Biochemist: The surface in question is a sheet face of the minor curlin subunit, a bacterial protein that seeds curli fibres. Nonpolar and aromatic side chains run across its strands, with charged residues towards one side and loops at the edges. The binder is a nanobody, and it covers this face with all three CDRs and one framework lysine. Numbering runs straight along each chain shown.
Target sequence: MGQVGTDNSARVRQEGSKLLSVISQEGGNNRAKVDQAGNYNFAYIEQTGNANDASISQSAYGNSAAIIQKGSGNKANITQYGTQKTAVVVQKQSHMAIRVTQR
Starting nanobody: DVQLVESGGGVVQPGGSLRLSCVASGYTISNSFVGWYRQAPGKEREKVAHIFPNDVTDYADSAKGRFTISRDESKNTVYLQMNSLRPEDTAAYYCRAFVQSEAALYWGQGTLVTVSS

Predicted complex (target, then binder):
């Protein structure tokens, strides 16, 4: 994890094997949460700006998720229940919100 | 065995262009996470550009508007096209890829770019 700024928070919970998460936070008050279960799941969160909120939840196996937020007050949630799913969310404005659920 | 091999570096004058290649073997780069990073002498390695699944791209501020990352799946290769090069772009350039079968990030060995008159 790489963090630059004030009051950023990151939480990674992993239950299983071959699970990789990468979190990069620059700015202030950004929140990142990764919950990975199962096997061979990859999560990537990059937050540049302020008060961005990113959450990735993965289960089963072979899933890839990325959230890139460049602005302020953005919110993104990716949930992957199935196998070998891919989701990429990019928010380059402010106060954008999106939820992606893949089964 | 998975390998990433960079090429295309060299010496170029300011304002010039170079295209770097990252050829993957033992791994298919289609719909995968790949990035270019650089490290100048005495400095930390820094992001230059990322290409994500579905060919979504992202650039460091220093590269935006001058560099383009792209993927050619038929050649199992990711490129970094570098235009309007400046002396401060002088660095060793590395590609990095997420290799799903290994659940790991791999680095290439790097290719040297020197921008000077």
């Amino acid at each position: 994890m790489g963090q630059v700024g004030t009051d950023n928070s990151a939480r990674v919970r992993q239950e299983g094997s071959k699970l990789l998460s990468v979190i990069s936070q620059e700015g202030g008050n950004n929140r990142a949460k990764v919950d990975q279960a199962g096997n061979y799941n990859f999560a990537y969160i990059e937050q540049t700006g302020n008060a961005n909120d990113a959450s990735i939840s993965q289960s089963a196996y072979g899933n890839s998720a990325a959230i890139i937020q460049k602005g302020s007050g953005n919110k993104a949630n990716i949930t992957q229940y199935g196998t070998q799913k891919t989701a990429v969310v990019v928010q380059k404005q402010s106060h954008m919100a999106i939820r992606v659920t893949q089964r | 065995d998975v390998q990433l091999v960079e090429s295309g570096g060299g010496v170029v004058q300011p304002g010039g262009s170079l295209r770097l290649s990252c050829v993957a073997s033992g791994y298919t780069i289609s719909n995968s996470f790949v990035g270019w990073y650089r490290q100048a002498p005495g400095k930390e390695r820094e992001k230059v550009a990322h290409i994500f699944p579905n060919d979504v791209t992202d650039y460091a501020d220093s590269a935006k508007g001058r560099f383009t990352i792209s993927r050619d799946e038929s050649k199992n290769t990711v490129y970094l096209q570098m235009n309007s090069l400046r002396p401060e772009d002088t660095a060793a350039y590395y590609c990095r890829a997420f290799v799903q079968s290994e659940a790991a990030l791999y680095w290439g060995q790097g290719t040297l770019v020197t921008v000077s008159s």

Structural biologist: One caution first: the poses and the binding outcomes alike come from a structure prediction model and its scoring of the interface, not from measurement.

Biochemist: If it isn't too much trouble, could you let me know whether F52H together with Q100Y is likely to hurt the interaction with the target? Phe52, in CDR2, packs on the target's Tyr44, Ala66, Ile68 and Val88. Gln100, in CDR3, packs on target Gly62 and hydrogen-bonds to its backbone.

Structural biologist: Yes, it is predicted to hurt it badly, so the starting design stays as the baseline. The model finds no trustworthy placement for either new side chain, which leaves no contacts to read. Polar histidine may suit that largely nonpolar patch poorly, but the two mutations can't be separated.

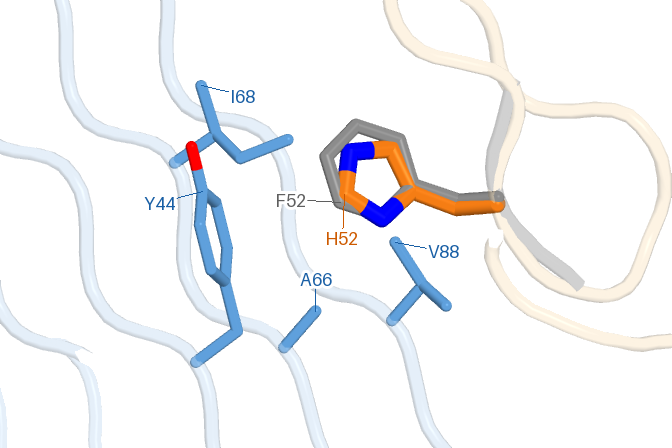
F52H beside target residues Tyr44, Ala66, Ile68 and Val88, with the old side chain in gray, the new one in orange and the target in blue. Dashes in these pictures mark polar contacts in a single prediction; the description keeps to bonds found in a majority of the models.

Biochemist: How does the F52L and F98Y variant stack up against the baseline on binding? Phe52 has the contacts just described, and Phe98, in CDR3, packs on the target's Leu20 and Phe42.

Structural biologist: Ahead of it, by a plain predicted margin, so both mutations join the baseline. Leu52 now packs on Val88 alone, while Tyr98 keeps Leu20 and Phe42. Binder Asp58 also gains packing on target Ile68. Position 52 stays nonpolar and position 98 stays aromatic, but the contacts don't show which change brings the gain.

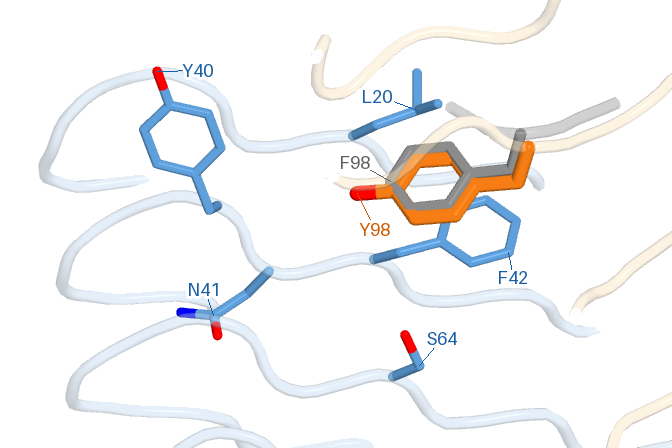
F98Y beside target residues Leu20, Tyr40, Asn41, Phe42 and Ser64.

Biochemist: Does D58L with Y98F and S101I favour binding or disfavour it? Asp58, in CDR2, forms salt bridges with the target's Lys70 and Lys92, packs on Ile68, and sits near the like charge of Glu46. Tyr98 covers Leu20 and Phe42, and Ser101, in CDR3, only grazes Tyr40.

Structural biologist: Disfavours it, with a large predicted loss; the baseline is unchanged. Leu58 keeps Ile68 but gives up both salt bridges. Phe98 holds the same two residues as Tyr98, and Ile101 still only grazes Tyr40. The lost charge pairing is the likeliest reason, though three mutations arrive together.

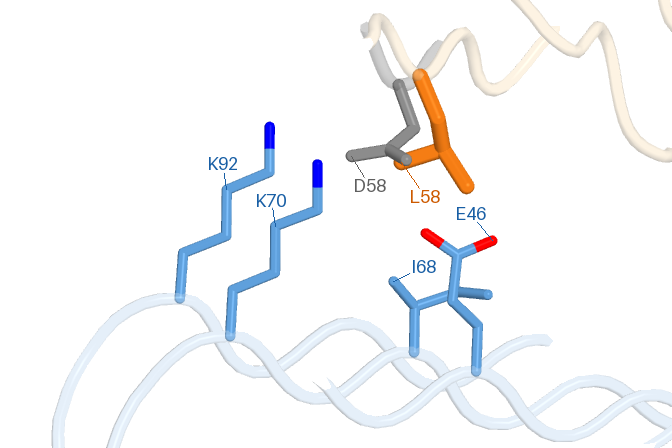
D58L beside target residues Glu46, Ile68, Lys70 and Lys92.

Biochemist: Does H50V cost us anything in binding to the target? His50, in CDR2, packs on target Tyr44.

Structural biologist: No, it is predicted to gain binding, plainly, and Val50 enters the baseline. As a single mutation, it earns the credit itself. The contacts don't explain it: Val50 hardly reaches Tyr44, and Gln100 loses its packing on Gly62. Perhaps a nonpolar side chain is simply easier to bury here than a polar one.

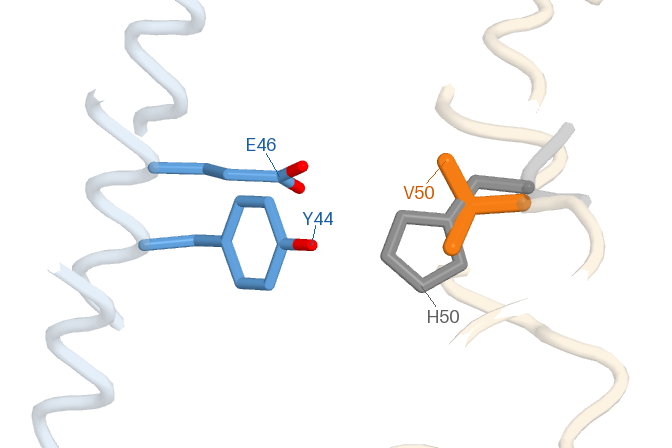
H50V beside target residues Tyr44 and Glu46.

Biochemist: Categorise N31P, F33D and Y98P, taken together: affinity-enhancing, affinity-reducing or affinity-neutral. Asn31, in CDR1, has no steady target contact. Phe33, also in CDR1, packs on the target's Phe42, Ser64 and Ala66, and Tyr98 packs on Leu20 and Phe42.

Structural biologist: Affinity-reducing, and heavily so by prediction; the baseline stands. The model can't place the three new residues with confidence. The variant removes two aromatic side chains that both lie on Phe42, which probably matters, but no single mutation can be blamed.

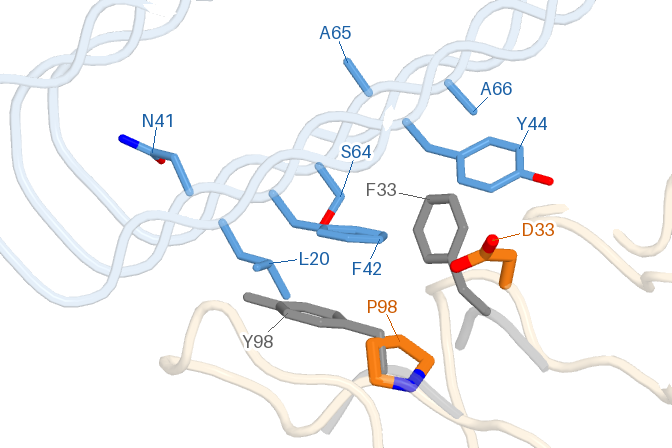
F33D and Y98P laid onto the earlier design's pose, beside target residues Leu20, Asn41, Phe42, Tyr44, Ser64, Ala65 and Ala66.

Biochemist: Could you tell me whether A103W is likely to hurt the interaction? Ala103, in CDR3, packs on the target's Lys18 and Tyr40.

Structural biologist: Yes, a large loss is predicted, and alanine stays. Trp103 keeps Lys18 and Tyr40 and even adds Asn41, so more contact comes with weaker expected binding. The likely problem is bulk where a small side chain already fits, although the contact list alone doesn't prove it.

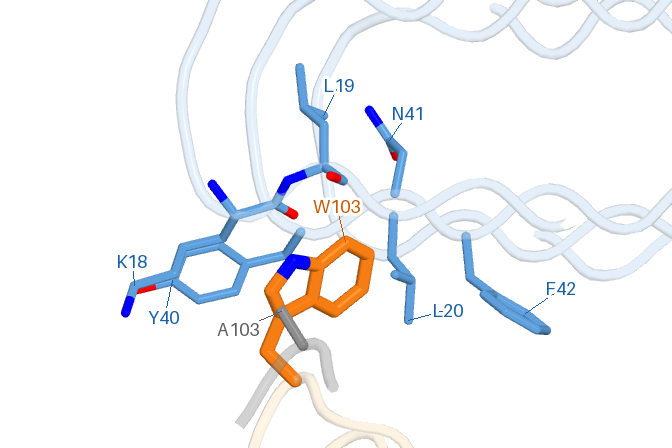
A103W beside target residues Lys18, Leu19, Leu20, Tyr40, Asn41 and Phe42.

Biochemist: How does Y98K compare with the baseline? Tyr98 still lies on target Leu20 and Phe42.

Structural biologist: Far behind it, by prediction, so tyrosine is kept. Lys98 touches the same two residues, but its neighbours change: Phe33 trades Ser64 and Ala66 for Tyr44, and Gln100 loses its hydrogen bond to the Gly62 backbone. With only one mutation, the fault lies with lysine, probably because its charge is poorly matched to a nonpolar and an aromatic partner.

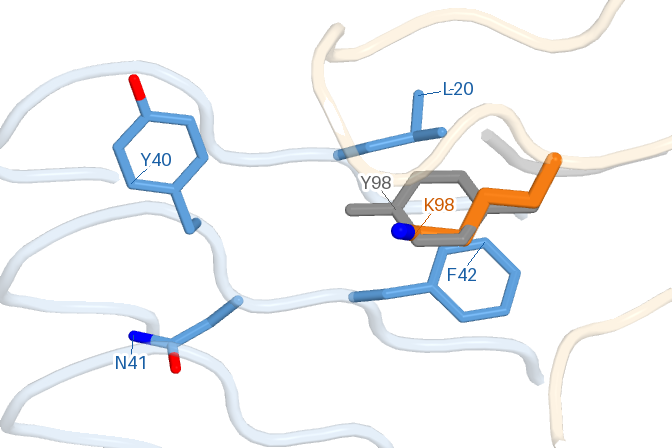
Y98K beside target residues Leu20, Tyr40, Asn41 and Phe42.

Biochemist: Does D58Q with Q100A favour binding or disfavour it? Asp58 bridges to target Lys70 and Lys92 and packs on Ile68, close to Glu46. Gln100 hydrogen-bonds to the backbone of Gly62.

Structural biologist: Disfavours it, and the predicted drop is large; neither mutation is kept. Gln58 packs on Ile68 and Lys70 without a salt bridge, and Ala100 merely grazes Tyr40. Neutral glutamine can't replace aspartate's charge, and alanine can't replace the side-chain hydrogen bond. Either loss could be responsible.

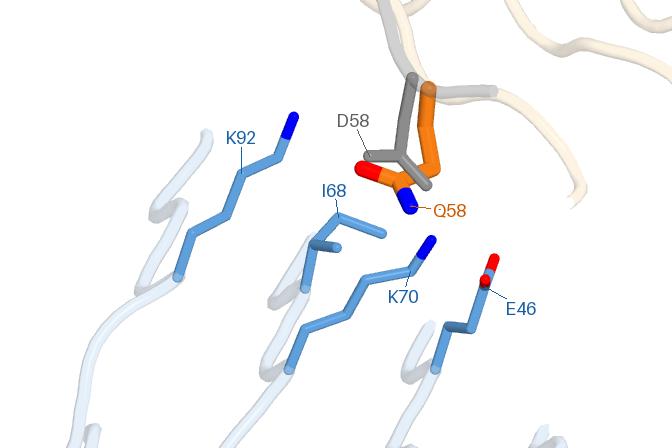
D58Q beside target residues Glu46, Ile68, Lys70 and Lys92.

Biochemist: Does D58K on its own cost us anything? The aspartate's partners are the same: Lys70, Lys92 and Ile68, with Glu46 nearby.

Structural biologist: Yes, much of the binding is predicted to be lost, and Asp58 remains. Lys58 does form a salt bridge with target Glu46, and Leu52 and Phe33 both gain packing on Tyr44. Yet the bridges to Lys70 and Lys92 are gone, and so is the packing on Ile68. One new salt bridge doesn't seem to repay that, and a positive charge is a poor match for two nearby lysines.

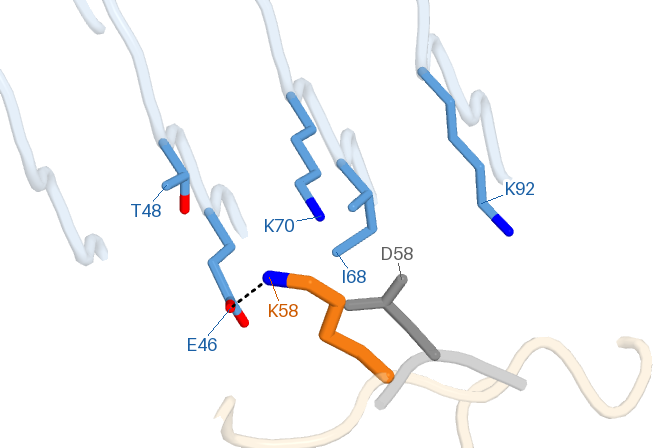
D58K beside target residues Glu46, Thr48, Ile68, Lys70 and Lys92.

Biochemist: Categorise T57L, D58Y and S101V as a set. Thr57, in CDR2, hardly touches target Lys92, Ser101 hardly touches Tyr40, and Asp58 has its lysine bridges and Ile68.

Structural biologist: Affinity-reducing, with a large predicted loss, so the baseline holds. Tyr58 finds new partners, with hydrogen bonds to Glu46 and Thr48 and packing on Glu46 and Ile68. Binder Asp61 even picks up a salt bridge with Lys70. Leu57 makes no steady contact, and Val101 is as marginal as the serine. Losing the charge at 58 is again a plausible cause, but not an isolated one.

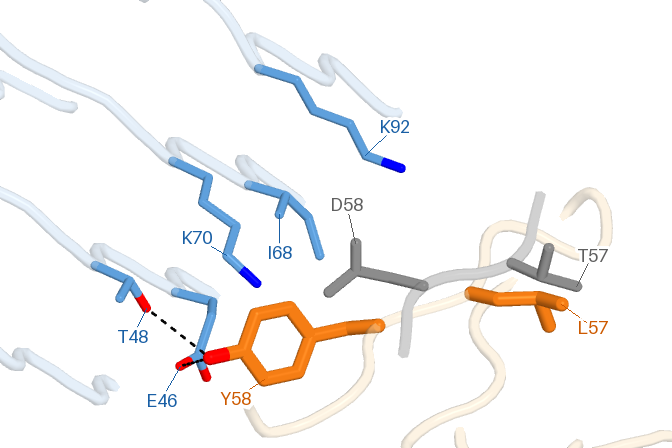
D58Y and T57L beside target residues Glu46, Thr48, Ile68, Lys70 and Lys92.

Biochemist: Is the combination of V50M, N54G and V56I likely to hurt the interaction? Val50 barely reaches target Tyr44, Asn54 has no steady contact, and Val56 packs on Val88. All three are in CDR2.

Structural biologist: No, it should actually help, by a plain predicted margin, and all three mutations are carried forward. Met50 now packs on Tyr44, Ile56 stays on Val88, and Gly54 still touches nothing steadily. The longer nonpolar side chains probably cover more of the surface, though the share owed to each mutation is unknown.

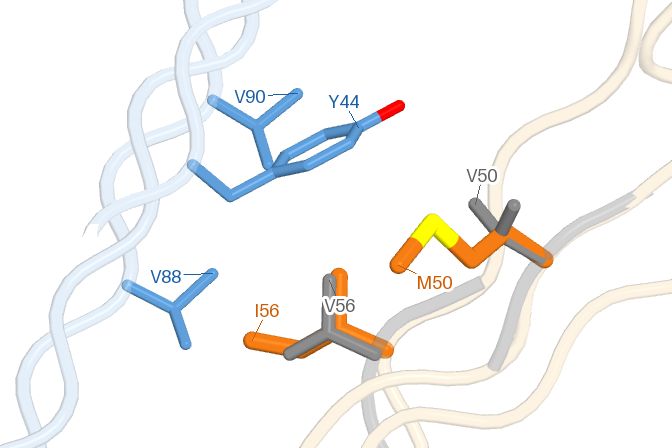
V56I and V50M beside target residues Tyr44, Val88 and Val90.

Biochemist: How does M50W with I56M and Y98M stack up against this new baseline? Met50 packs on Tyr44, Ile56 on Val88, and Tyr98 on Leu20 and Phe42.

Structural biologist: Far behind it, on the model's scoring, so none is adopted. Trp50 keeps Tyr44, and Met56 holds Val88 and adds Val90. Met98, however, keeps Phe42 and drops Leu20, while Leu52 loses Ile68. The loss of an aromatic at 98 may contribute, but the three changes can't be untangled.

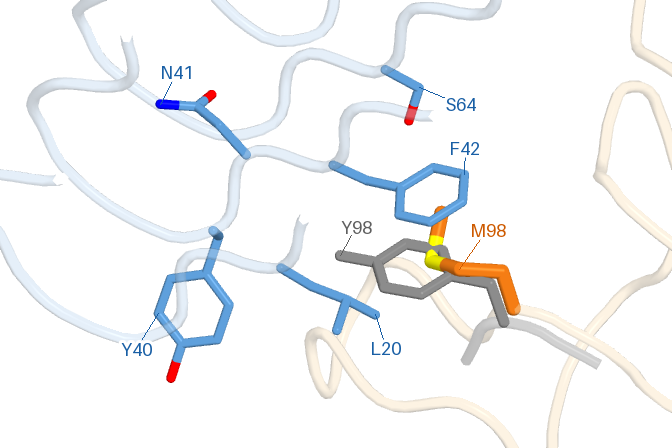
Y98M beside target residues Leu20, Tyr40, Asn41, Phe42 and Ser64.

Biochemist: Does F33L with P53I and S101A favour binding? Phe33 packs on Phe42, Ser64 and Ala66; Pro53, in CDR2, packs on Thr86 and Val88; Ser101 grazes Tyr40.

Structural biologist: It disfavours binding, with a large predicted loss, and the baseline stays put. Leu33 covers Phe42 and Tyr44 but leaves Ser64 and Ala66. Ile53 covers Ser64 and Thr86 but leaves Val88. Ala101 is still marginal. Leucine lacks phenylalanine's flat aromatic ring, which may matter, but Ile53 could be just as much to blame.

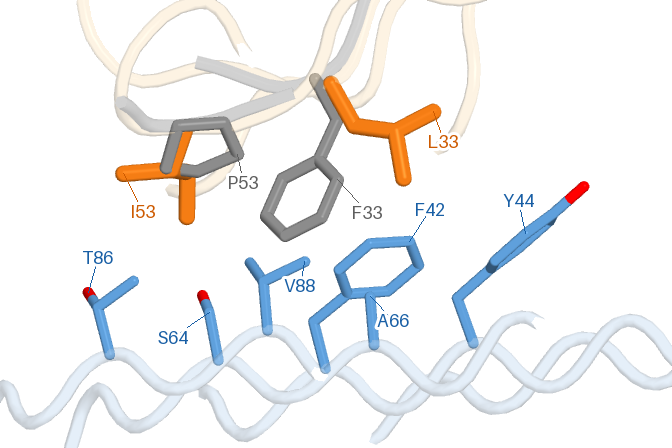
F33L and P53I beside target residues Phe42, Tyr44, Ser64, Ala66, Thr86 and Val88.

Biochemist: Does T57H with D58W cost us anything? Thr57 still only brushes Lys92. In the current baseline, Asp58 bridges to Lys70 and packs on Ile68, near Glu46.

Structural biologist: Yes, a large loss of binding is expected, and both original residues stay. Trp58 keeps Ile68 but can't form a salt bridge, and His57 only brushes Lys92. Binder Asp61 bridges to Lys70 instead, apparently without making up the difference. The missing charge at 58 is the likeliest reason, with His57 a possible contributor.

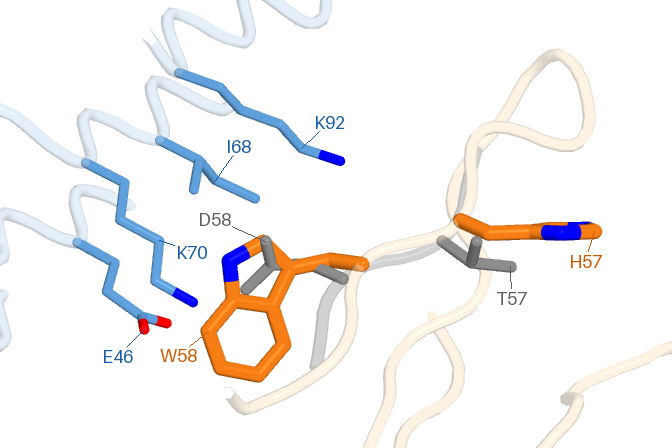
D58W and T57H beside target residues Glu46, Ile68, Lys70 and Lys92.

Biochemist: Categorise F33W with L52V. Phe33 lies on Phe42, Ser64 and Ala66, and Leu52 packs on Ile68 and Val88.

Structural biologist: Affinity-reducing by prediction, though the loss is plain rather than large; the baseline is kept. Trp33 retains all three contacts and adds Ala65. Val52 keeps Val88 but loses Ile68, and Pro53 loses Val88. The shorter valine may leave that patch less well covered, but tryptophan's extra size could also be at fault.

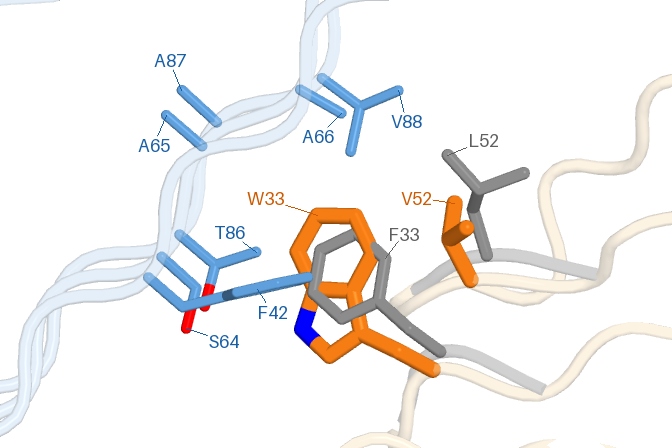
F33W and L52V beside target residues Phe42, Ser64, Ala65, Ala66, Thr86, Ala87 and Val88.

Biochemist: Would I56N with Y98E be likely to hurt the interaction? Ile56 packs on Val88, and Tyr98 on Leu20 and Phe42.

Structural biologist: Yes, and severely, according to the prediction, so both are dropped. Asn56 scarcely touches Val88, Glu98 keeps Phe42 but not Leu20, and Leu52 also comes away from Val88. Polar and charged groups are probably poor company for these nonpolar partners, though the two effects can't be divided.

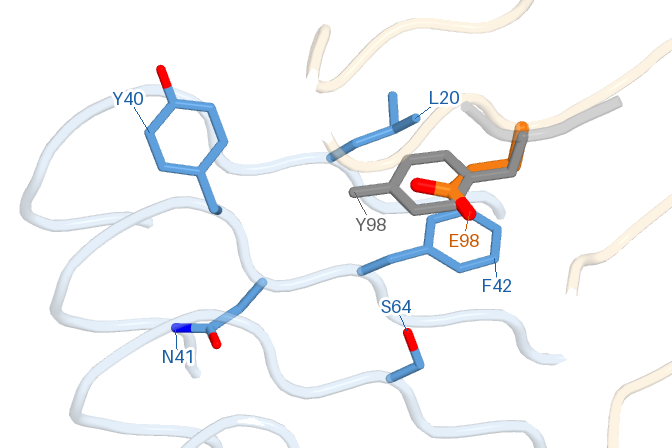
Y98E beside target residues Leu20, Tyr40, Asn41, Phe42 and Ser64.

Biochemist: How does D58Y with Q100E and A103G compare with the baseline? Asp58 bridges to Lys70, Gln100 hydrogen-bonds to the Gly62 backbone, and Ala103 packs on Lys18 and Tyr40.

Structural biologist: Far behind it, by prediction, and the baseline is unchanged. The model gives no dependable placement for any of the three, so the contacts can't explain the result. Losing the aspartate's charge may play a part, but this variant doesn't isolate it.

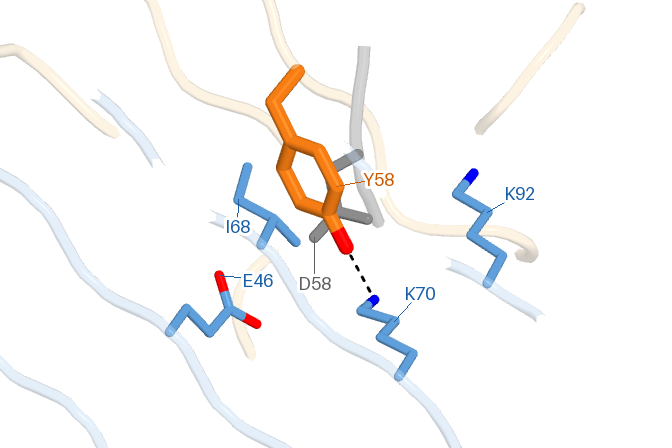
D58Y beside target residues Glu46, Ile68, Lys70 and Lys92.

Biochemist: Which design is the overall best, then?

Structural biologist: The one carrying H50M, F52L, N54G, V56I and F98Y relative to the start. It is predicted to bind far better than the starting nanobody, though whether it really binds is unknown.
Final nanobody: DVQLVESGGGVVQPGGSLRLSCVASGYTISNSFVGWYRQAPGKEREKVAMILPGDITDYADSAKGRFTISRDESKNTVYLQMNSLRPEDTAAYYCRAYVQSEAALYWGQGTLVTVSS

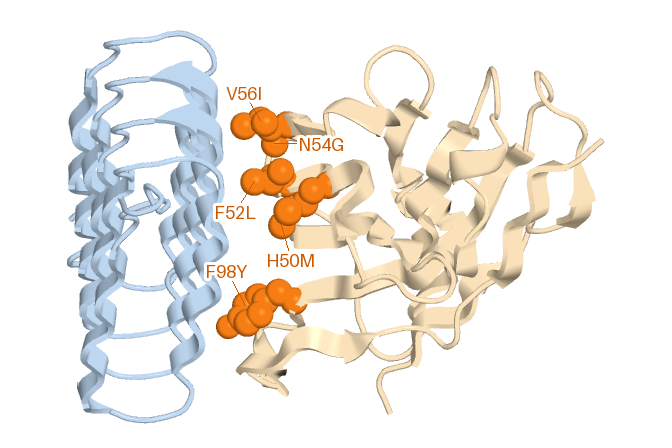
The whole final complex, with the target in pale blue, the binder in pale orange and the side chains that differ from the start as orange spheres.

Biochemist: What does this target want from a binder?

Structural biologist: The predictions favour a nonpolar centre with a well-placed negative charge beside it. Binder position 58 gives the steadiest lesson: aspartate, facing Lys70, outranks every replacement tried, and lysine fails there even as a single mutation. Position 98 favours an aromatic over Leu20 and Phe42. Lysine alone is costly there, and proline, methionine and glutamate appear only in losing combinations; tyrosine against phenylalanine remains unsettled.

In CDR2, the predictions favour nonpolar side chains: methionine at 50 by Tyr44, leucine at 52 by Ile68 and Val88, and isoleucine at 56 by Val88. Position 103 wants to stay small, since tryptophan is costly beside Lys18 and Tyr40. Phe33, Pro53 and Gln100 are best left alone, but more tentatively, because their replacements were only tried alongside other mutations. Above all, avoid putting charge against the nonpolar strands, giving up the negative charge opposite Lys70, or judging a mutation by how many contacts it adds.